The target is a helix-turn-helix transcriptional regulator from Bacillus. The site lies on its C-terminal helices and adjoining loops, where hydrophobic side chains are bordered by charged ones.

Target sequence: MKTLNIGDRIVLLRERKGWSQRELARRVNLNYAVMNRIEKGTRPITDSEIISLSKVLDVSTDYLLKGDSHDSKIDELLNDPETLIAGRDGKITKEQAKELLEYLLKKGFDE

Starting minibinder, 81 residues: SPDDREFTPEEIRILARGGELPGRSPLKVATMRESIRFFAETRGASTPDEIEALLEATAEQAAAYFRLAFRLARFLERRRQ

Here is the predicted structure of the unmutated complex.
């Protein structure tokens, strides 16, 4: 699968927390039939719903909307000569640098 | 600009204990706090005493890690502007 839509990302994120669709709907104060349509991509998500979902799922609104752009930003930062210096001499690995960057981007530090 | 210098081990220790660094950019401080938390969590340290012991026991790796964290914070701050 090359890309996920926003509904797919919502399902993935709630499943990682162990939540059913009904549980997520309750946490964001939505009717679960509406939640089901959002997850299937058959109903547009409003700005307020995106904000509520991002807060409850503990991700940035940018990640929820774009998903795949985090991988592109990670590649850009890891290929920056300033970042590569941090991985030189074996003090930290490129994988350790990637983990930290992914963590920070997930928290929304790249608005 | 003094805000463009890397965080010292003492500054990292202050942040690890929940202290303040009012002379530093709030965004850089927030990024560094999260980076300290991630460093500690991935290595099994949770209390301030455990984290300080970890930082001392892994001083060379911690220094390299927080140099990276600072560069990321600076990069992310520039993108917001």
């Amino acid at each position: 699968m090359k890309t996920l839509n926003i509904g797919d990302r919502i399902v993935l994120l709630r499943e990682r927390k162990g939540w059913s669709q009904r549980e997520l709907a309750r946490r964001v104060n939505l009717n679960y039939a509406v939640m089901n349509r959002i997850e299937k991509g058959t109903r547009p998500i409003t700005d307020s719903e995106i904000i509520s979902l991002s807060k409850v799922l503990d991700v940035s609104t940018d990640y929820l909307l774009k998903g795949d752009s985090h991988d592109s930003k990670i590649d850009e930062l890891l290929n920056d000569p300033e970042t590569l210096i941090a991985g030189r001499d074996g003090k930290i690995t490129k994988e350790q640098a990637k983990e930290l960057l992914e963590y920070l981007l997930k928290k929304g530090f790249d608005e | 600009s003094p805000d463009d210098r890397e965080f010292t081990p003492e500054e990292i220790r202050i942040l690890a204990r929940g202290g303040e660094l009012p002379g530093r950019s709030p965004l850089k401080v927030a990024t560094m706090r999260e980076s300290i938390r991630f460093f500690a969590e991935t290595r099994g340290a949770s209390t301030p005493d455990e984290i300080e012991a970890l930082l001392e026991a892994t001083a060379e790796q911690a220094a390299a890690y927080f140099r990276l964290a600072f560069r990321l914070a600076r990069f992310l701050e520039r993108r917001r502007q």

However plausible they look, all structures and binding effects here were computed, not measured. Substitutions always refer to the binder, whose positions 27–38 lay on helix 2 and 60–80 on helix 3.

The first variant combined F75M and G-for-L substitution L76G on helix 3. F75 had rested against target L77, and L76 against target F109 and D110. The predicted gain was large, making this the best design so far. M75 reached target K73, E76 and L77, while G76 only grazed D110. Flexible methionine may have fitted this edge better, though neither substitution was tested alone.

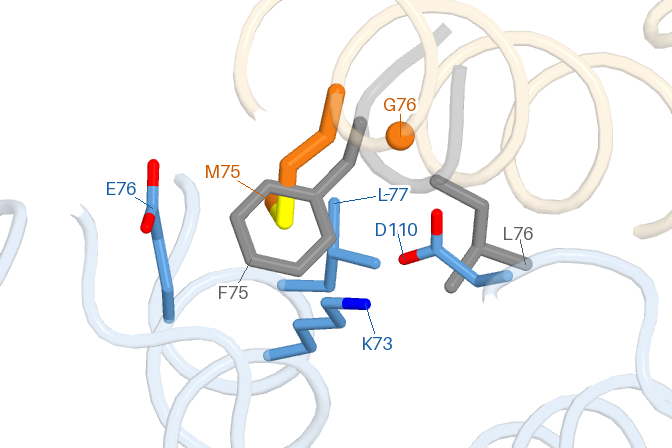
F75M and L76G near target K73, E76, L77 and D110, with the old binder overlaid on the new pose, old side chains gray, new ones orange and target residues blue. Throughout, dashed lines are the polar contacts of just the one model drawn; the text goes by what most predictions agree on, which may be fewer bonds.

On that background came A64V, M75L and G76L. A64 had touched target K91 and I92, M75 the K73/E76/L77 patch, and G76 almost nothing. Predicted affinity was about level, so none was kept. V64 added target A86, L75 held the same patch, and L76 met target K73, F109 and D110. Lost hydrogen bonds to target Q96 and T83 may have offset the extra packing.

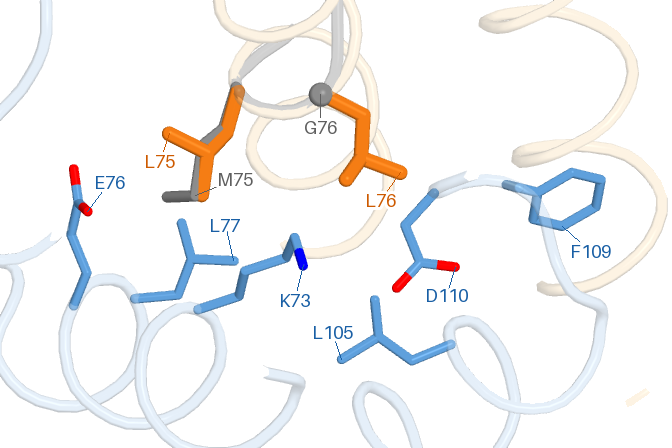
M75L and G76L near target K73, L77 and F109, with the old binder overlaid on the new pose.

L27K, M75I and R80M changed residues lying against target F109, the K73/E76/L77 patch and E111, respectively. This variant came out far behind in the prediction. K27 traded F109 for a hydrogen bond to the E111 backbone, I75 retained only L77, and M80 had no lasting partner. Reduced hydrophobic packing on both helices was a likely cause.

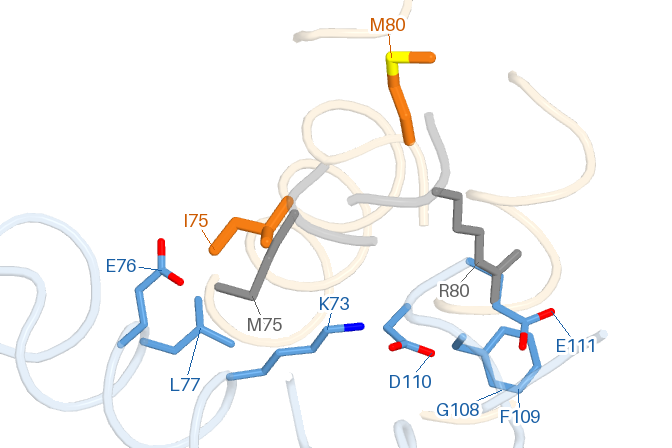
M75I and R80M beside target K73, E76, L77 and E111.

Next were E60M, Y65S and R71N. E60 had formed a salt bridge with target K91. Y65 had covered target I92 and L100 and hydrogen-bonded to Q96, while R71 had engaged target D80, E82 and T83. The modelled interface deteriorated. M60 still touched K91 but without charge pairing, and the shorter S65 and N71 scarcely reached the target. Any of these losses could have mattered.

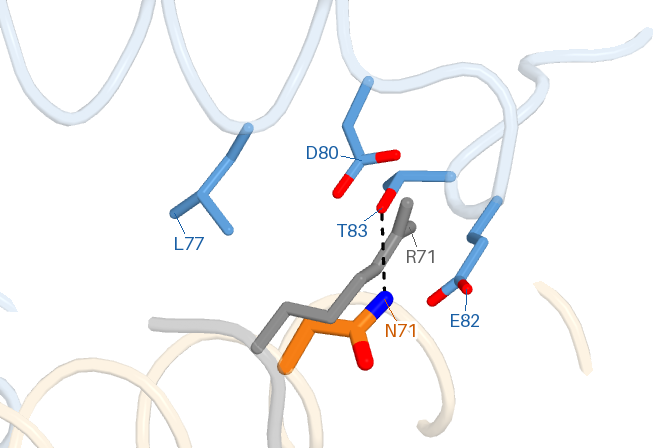
R71N among target L77, D80, E82 and T83.

M75L was then paired with R79S. Both original residues had touched target K73, and R79 had also formed a salt bridge with target E76. The calculation disfavored the pair. L75 kept target E76 and L77, while S79 merely brushed D110, suggesting that this charged edge had lost useful partners.

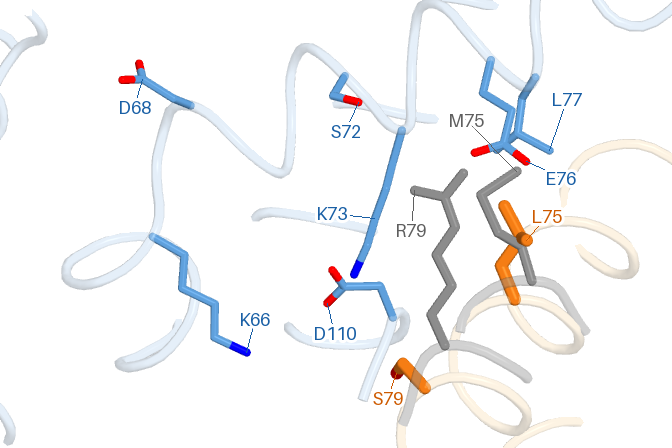
M75L and R79S near target K73, E76, L77 and D110.

Another variant combined P9D, M75L and R79E. P9, on helix 1, had made no persistent contact, while M75 and R79 had shared target K73 and E76. Predicted affinity was lower. D9 stayed out of the interface, L75 kept methionine's partners, and E79 formed a salt bridge with K73. Elsewhere, binder A64 lost target K91 and binder Y65 lost its bond to Q96, but the responsible substitution was unclear.

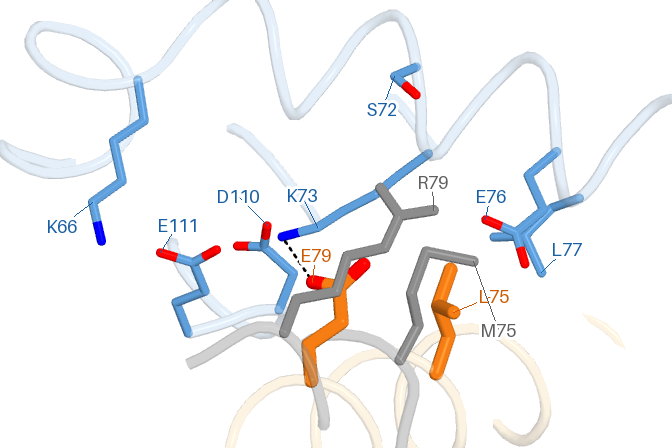
R79E and M75L facing target K73, E76 and L77.

R79E was also tried with T31V and G76L. T31 had touched target L104, G76 had grazed D110, and R79 had paired with target E76. The variant came out ahead in the prediction and became the best design so far. V31 contacted target L104 and F109, L76 leaned on K73, and E79 formed a salt bridge with that lysine. Replacing threonine's hydroxyl with a methyl plausibly suited its nonpolar neighbors. Since R79E had also appeared in a predicted loss, the credit belonged to the combination.

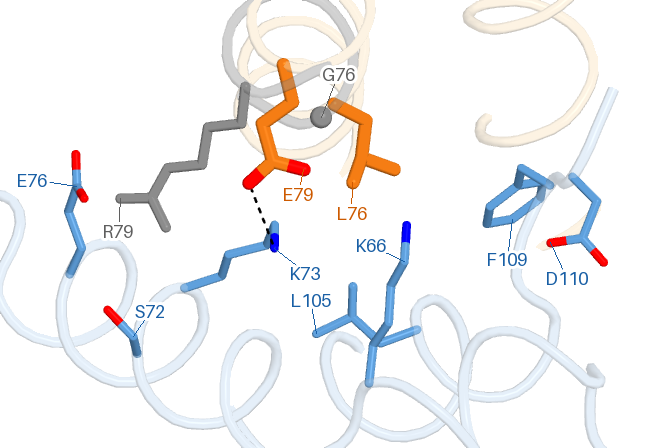
R79E and G76L near target K73, E76, F109 and D110.

Onto this new background went A30V, E34F and M75D. A30 had touched target F109, E34 had hydrogen-bonded to target Y103 and touched K107 and F109, and M75 had covered its usual patch. The result was a predicted loss. V30 kept F109, and F34 kept its neighbors without the hydrogen bond. D75 paired with target K73 but left E76 and L77, so the new salt bridge apparently could not repay what was lost.

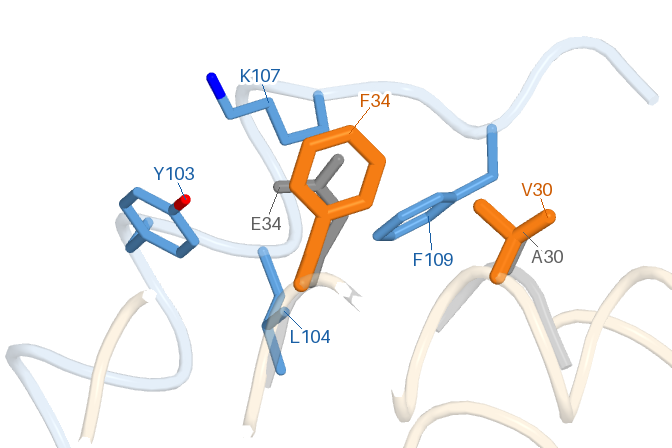
E34F and A30V beside target Y103, K107 and F109.

F38P, A64S and L72Y followed. F38 had lain across target E99, L100 and Y103, A64 against K91 and I92, and L72 among target L77, L101, L104 and L105. The set was disfavored by the calculation. P38 retained only Y103, although S64 gained a hydrogen bond to target D89 and Y72 added F109. Proline removed an aromatic surface and may have strained helix 2, while tyrosine's hydroxyl may have sat poorly among leucines.

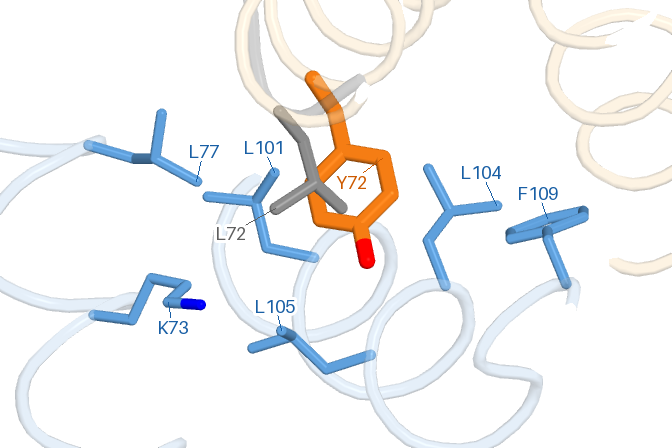
L72Y amid target L77, L101, L104, L105 and F109.

E34V, S35W and L68W were tested together. E34 had bonded to target Y103, S35 had touched L104, and L68 had nestled against target A97, L100 and L101. Predicted affinity was far lower. No reliable binding pose emerged, so new contacts could not be assigned. Two bulky tryptophans may have overfilled the interface.

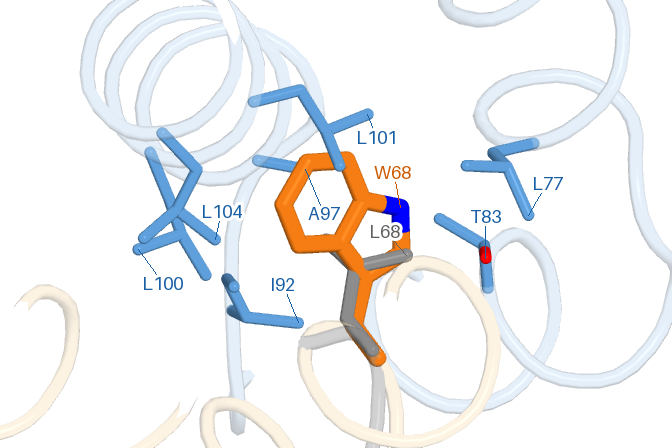
L68W near target A97, L100 and L101, with the variant superimposed on the earlier design's pose.

Then came E34Q, F38Y and R80Y. E34 and F38 had shared target Y103, and R80 had hydrogen-bonded to the backbone of target G108 and F109. This variant fell behind in the prediction. Y38 kept phenylalanine's contacts, but Q34 lost the Y103 bond and Y80 bonded to target D62 instead. The hold on the target's C-terminal end had probably loosened.

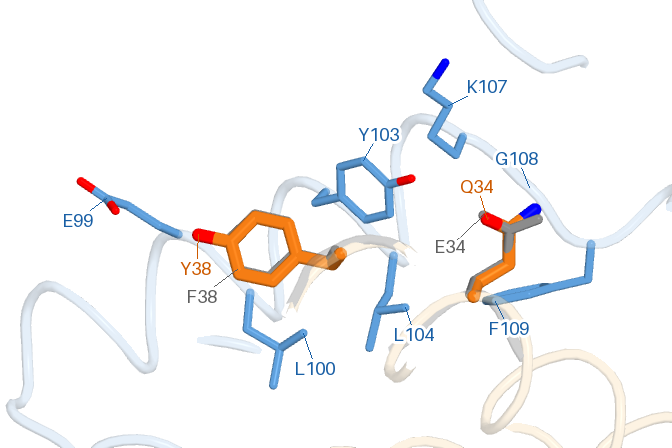
F38Y and E34Q alongside target E99, L100, Y103 and F109.

Y65M and E79D replaced a ring lying on target I92, Q96 and L100 and an acid paired with target K73. The modelled interface worsened. Both new residues kept the same partners, so the contacts did not explain the result.

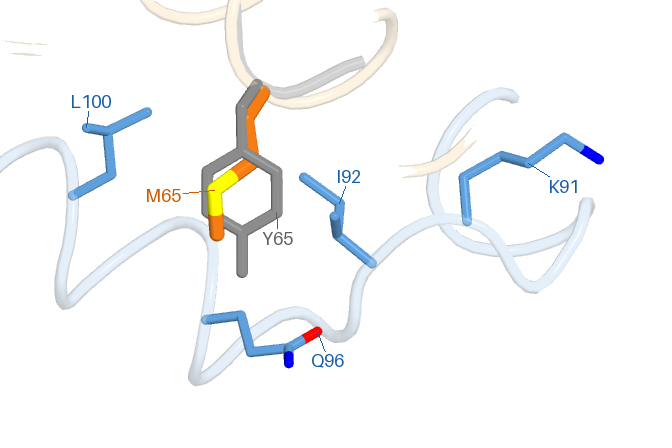
Y65M beside target I92, Q96 and L100.

In the R37K and R80E variant, the replaced arginines had, respectively, skimmed target Y103 and bonded to the G108/F109 backbone. Predicted affinity dropped. K37 sat near the likewise positive target K107, and E80 made no stable contact. Repulsion may have contributed, as may glutamate's inability to donate hydrogen bonds as arginine does.

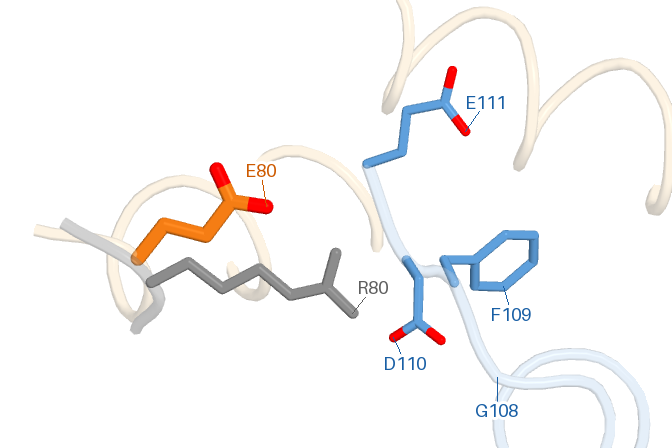
R80E near target G108, F109, D110 and E111.

L27V and L68R altered one leucine resting on target F109 and another set against target A97, L100 and L101. The calculation strongly disfavored the pair and gave no dependable pose. Putting a charge into that hydrophobic patch was a likely problem, though the shorter V27 could have contributed.

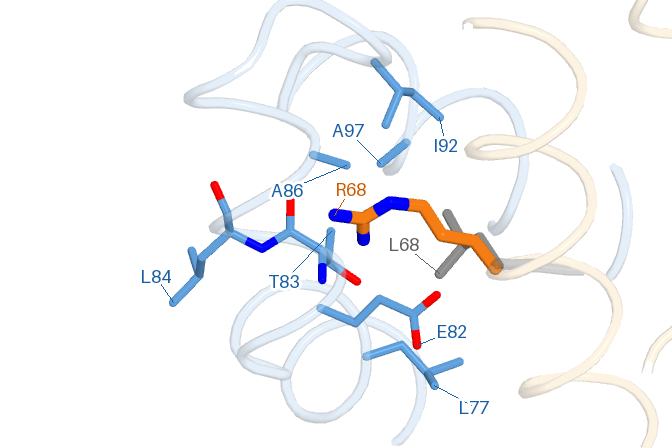
L68R near target T83, A86, I92 and A97, with the variant superimposed on the earlier design's pose.

R67T and A69E involved lighter contacts: R67 had just reached target E82, and A69 target L100 and L104. A predicted loss followed. T67 had no regular partner, while E69 remained at the edge of both leucines, where a carboxylate was probably unwelcome.

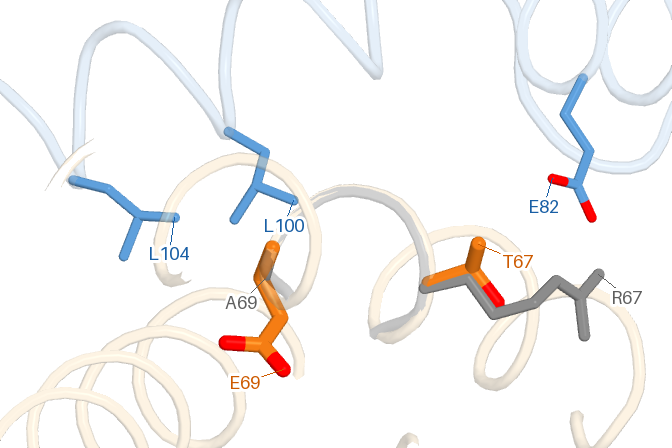
A69E and R67T near target E82, L100 and L104.

V31F, Y65N and R80Y came together. V31 had touched target L104 and F109, Y65 target I92, Q96 and L100, and R80 the G108/F109 backbone. The modelled interface deteriorated sharply. F31 kept valine's partners, but N65 and Y80 made only glancing contact, and binder A30 and E34 lost target F109. Crowding at position 31 may have compounded the missing ring at 65.

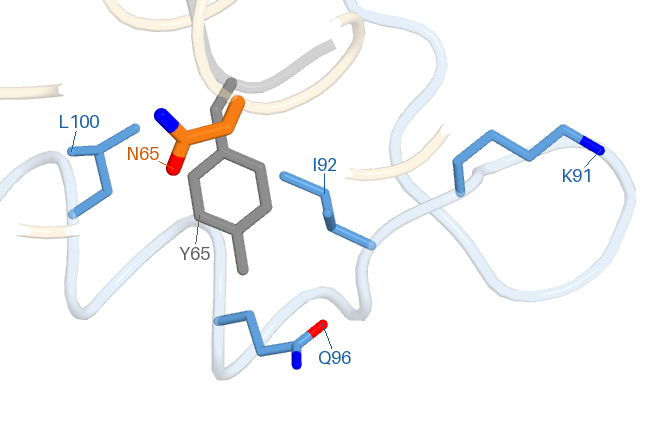
Y65N opposite target I92, Q96 and L100.

R71N and L72W changed neighbors with different jobs: R71 had formed salt bridges with target D80 and E82, while L72 had sat in the target's leucine cluster. The predicted loss was large. N71 only grazed target T83, and W72 kept L101, L104 and L105 but lost L77. Missing charge pairs and an oversized ring were both plausible causes.

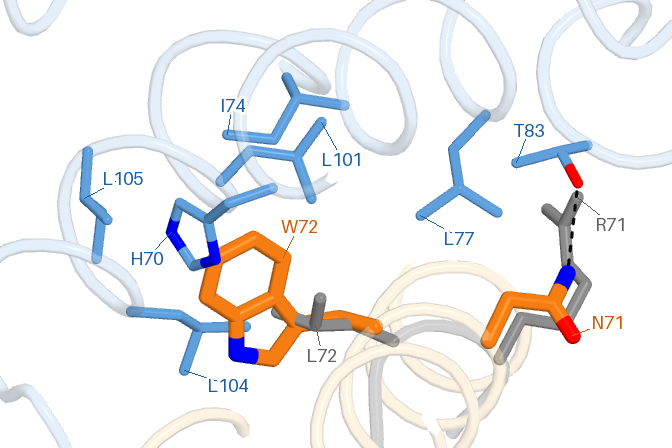
L72W and R71N among target L77, T83, L101, L104 and L105.

The best design overall carried T31V, F75M and R79E, with leucine restored at position 76, and came out far ahead of the start in the prediction.

Final sequence: SPDDREFTPEEIRILARGGELPGRSPLKVAVMRESIRFFAETRGASTPDEIEALLEATAEQAAAYFRLAFRLARMLERERQ

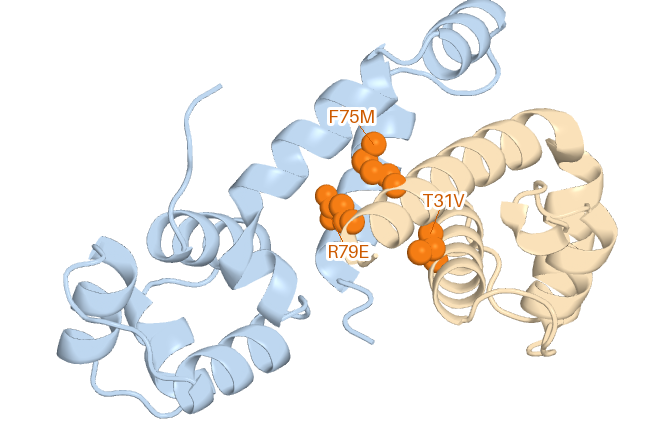
The whole final complex, with the target pale blue, the binder pale orange and side chains differing from the start as orange spheres.

For this target, the predictions favor a hydrophobic center of closely matched size. Binder L68 and L72 meet the target's leucines, flanked by aromatic F38 and Y65, while binder L27, A30 and V31 gather around target F109. At position 75, the favored designs use flexible methionine to span target K73, E76 and L77.

Around that center, they favor specific polar partners: binder E34 for target Y103, E60 for target K91, R71 for target D80 and E82, and R80 for the target's G108/F109 backbone. Binder E79 suits target K73, at least alongside V31 and L76.

Because substitutions were tested in groups, what to avoid is inferred. The predictions argue against tryptophan at binder positions 68 or 72, added charge at 68 or 69, proline at 38, short polar residues at 65 or 71, and giving up the hydrogen bonds of E34 and R80.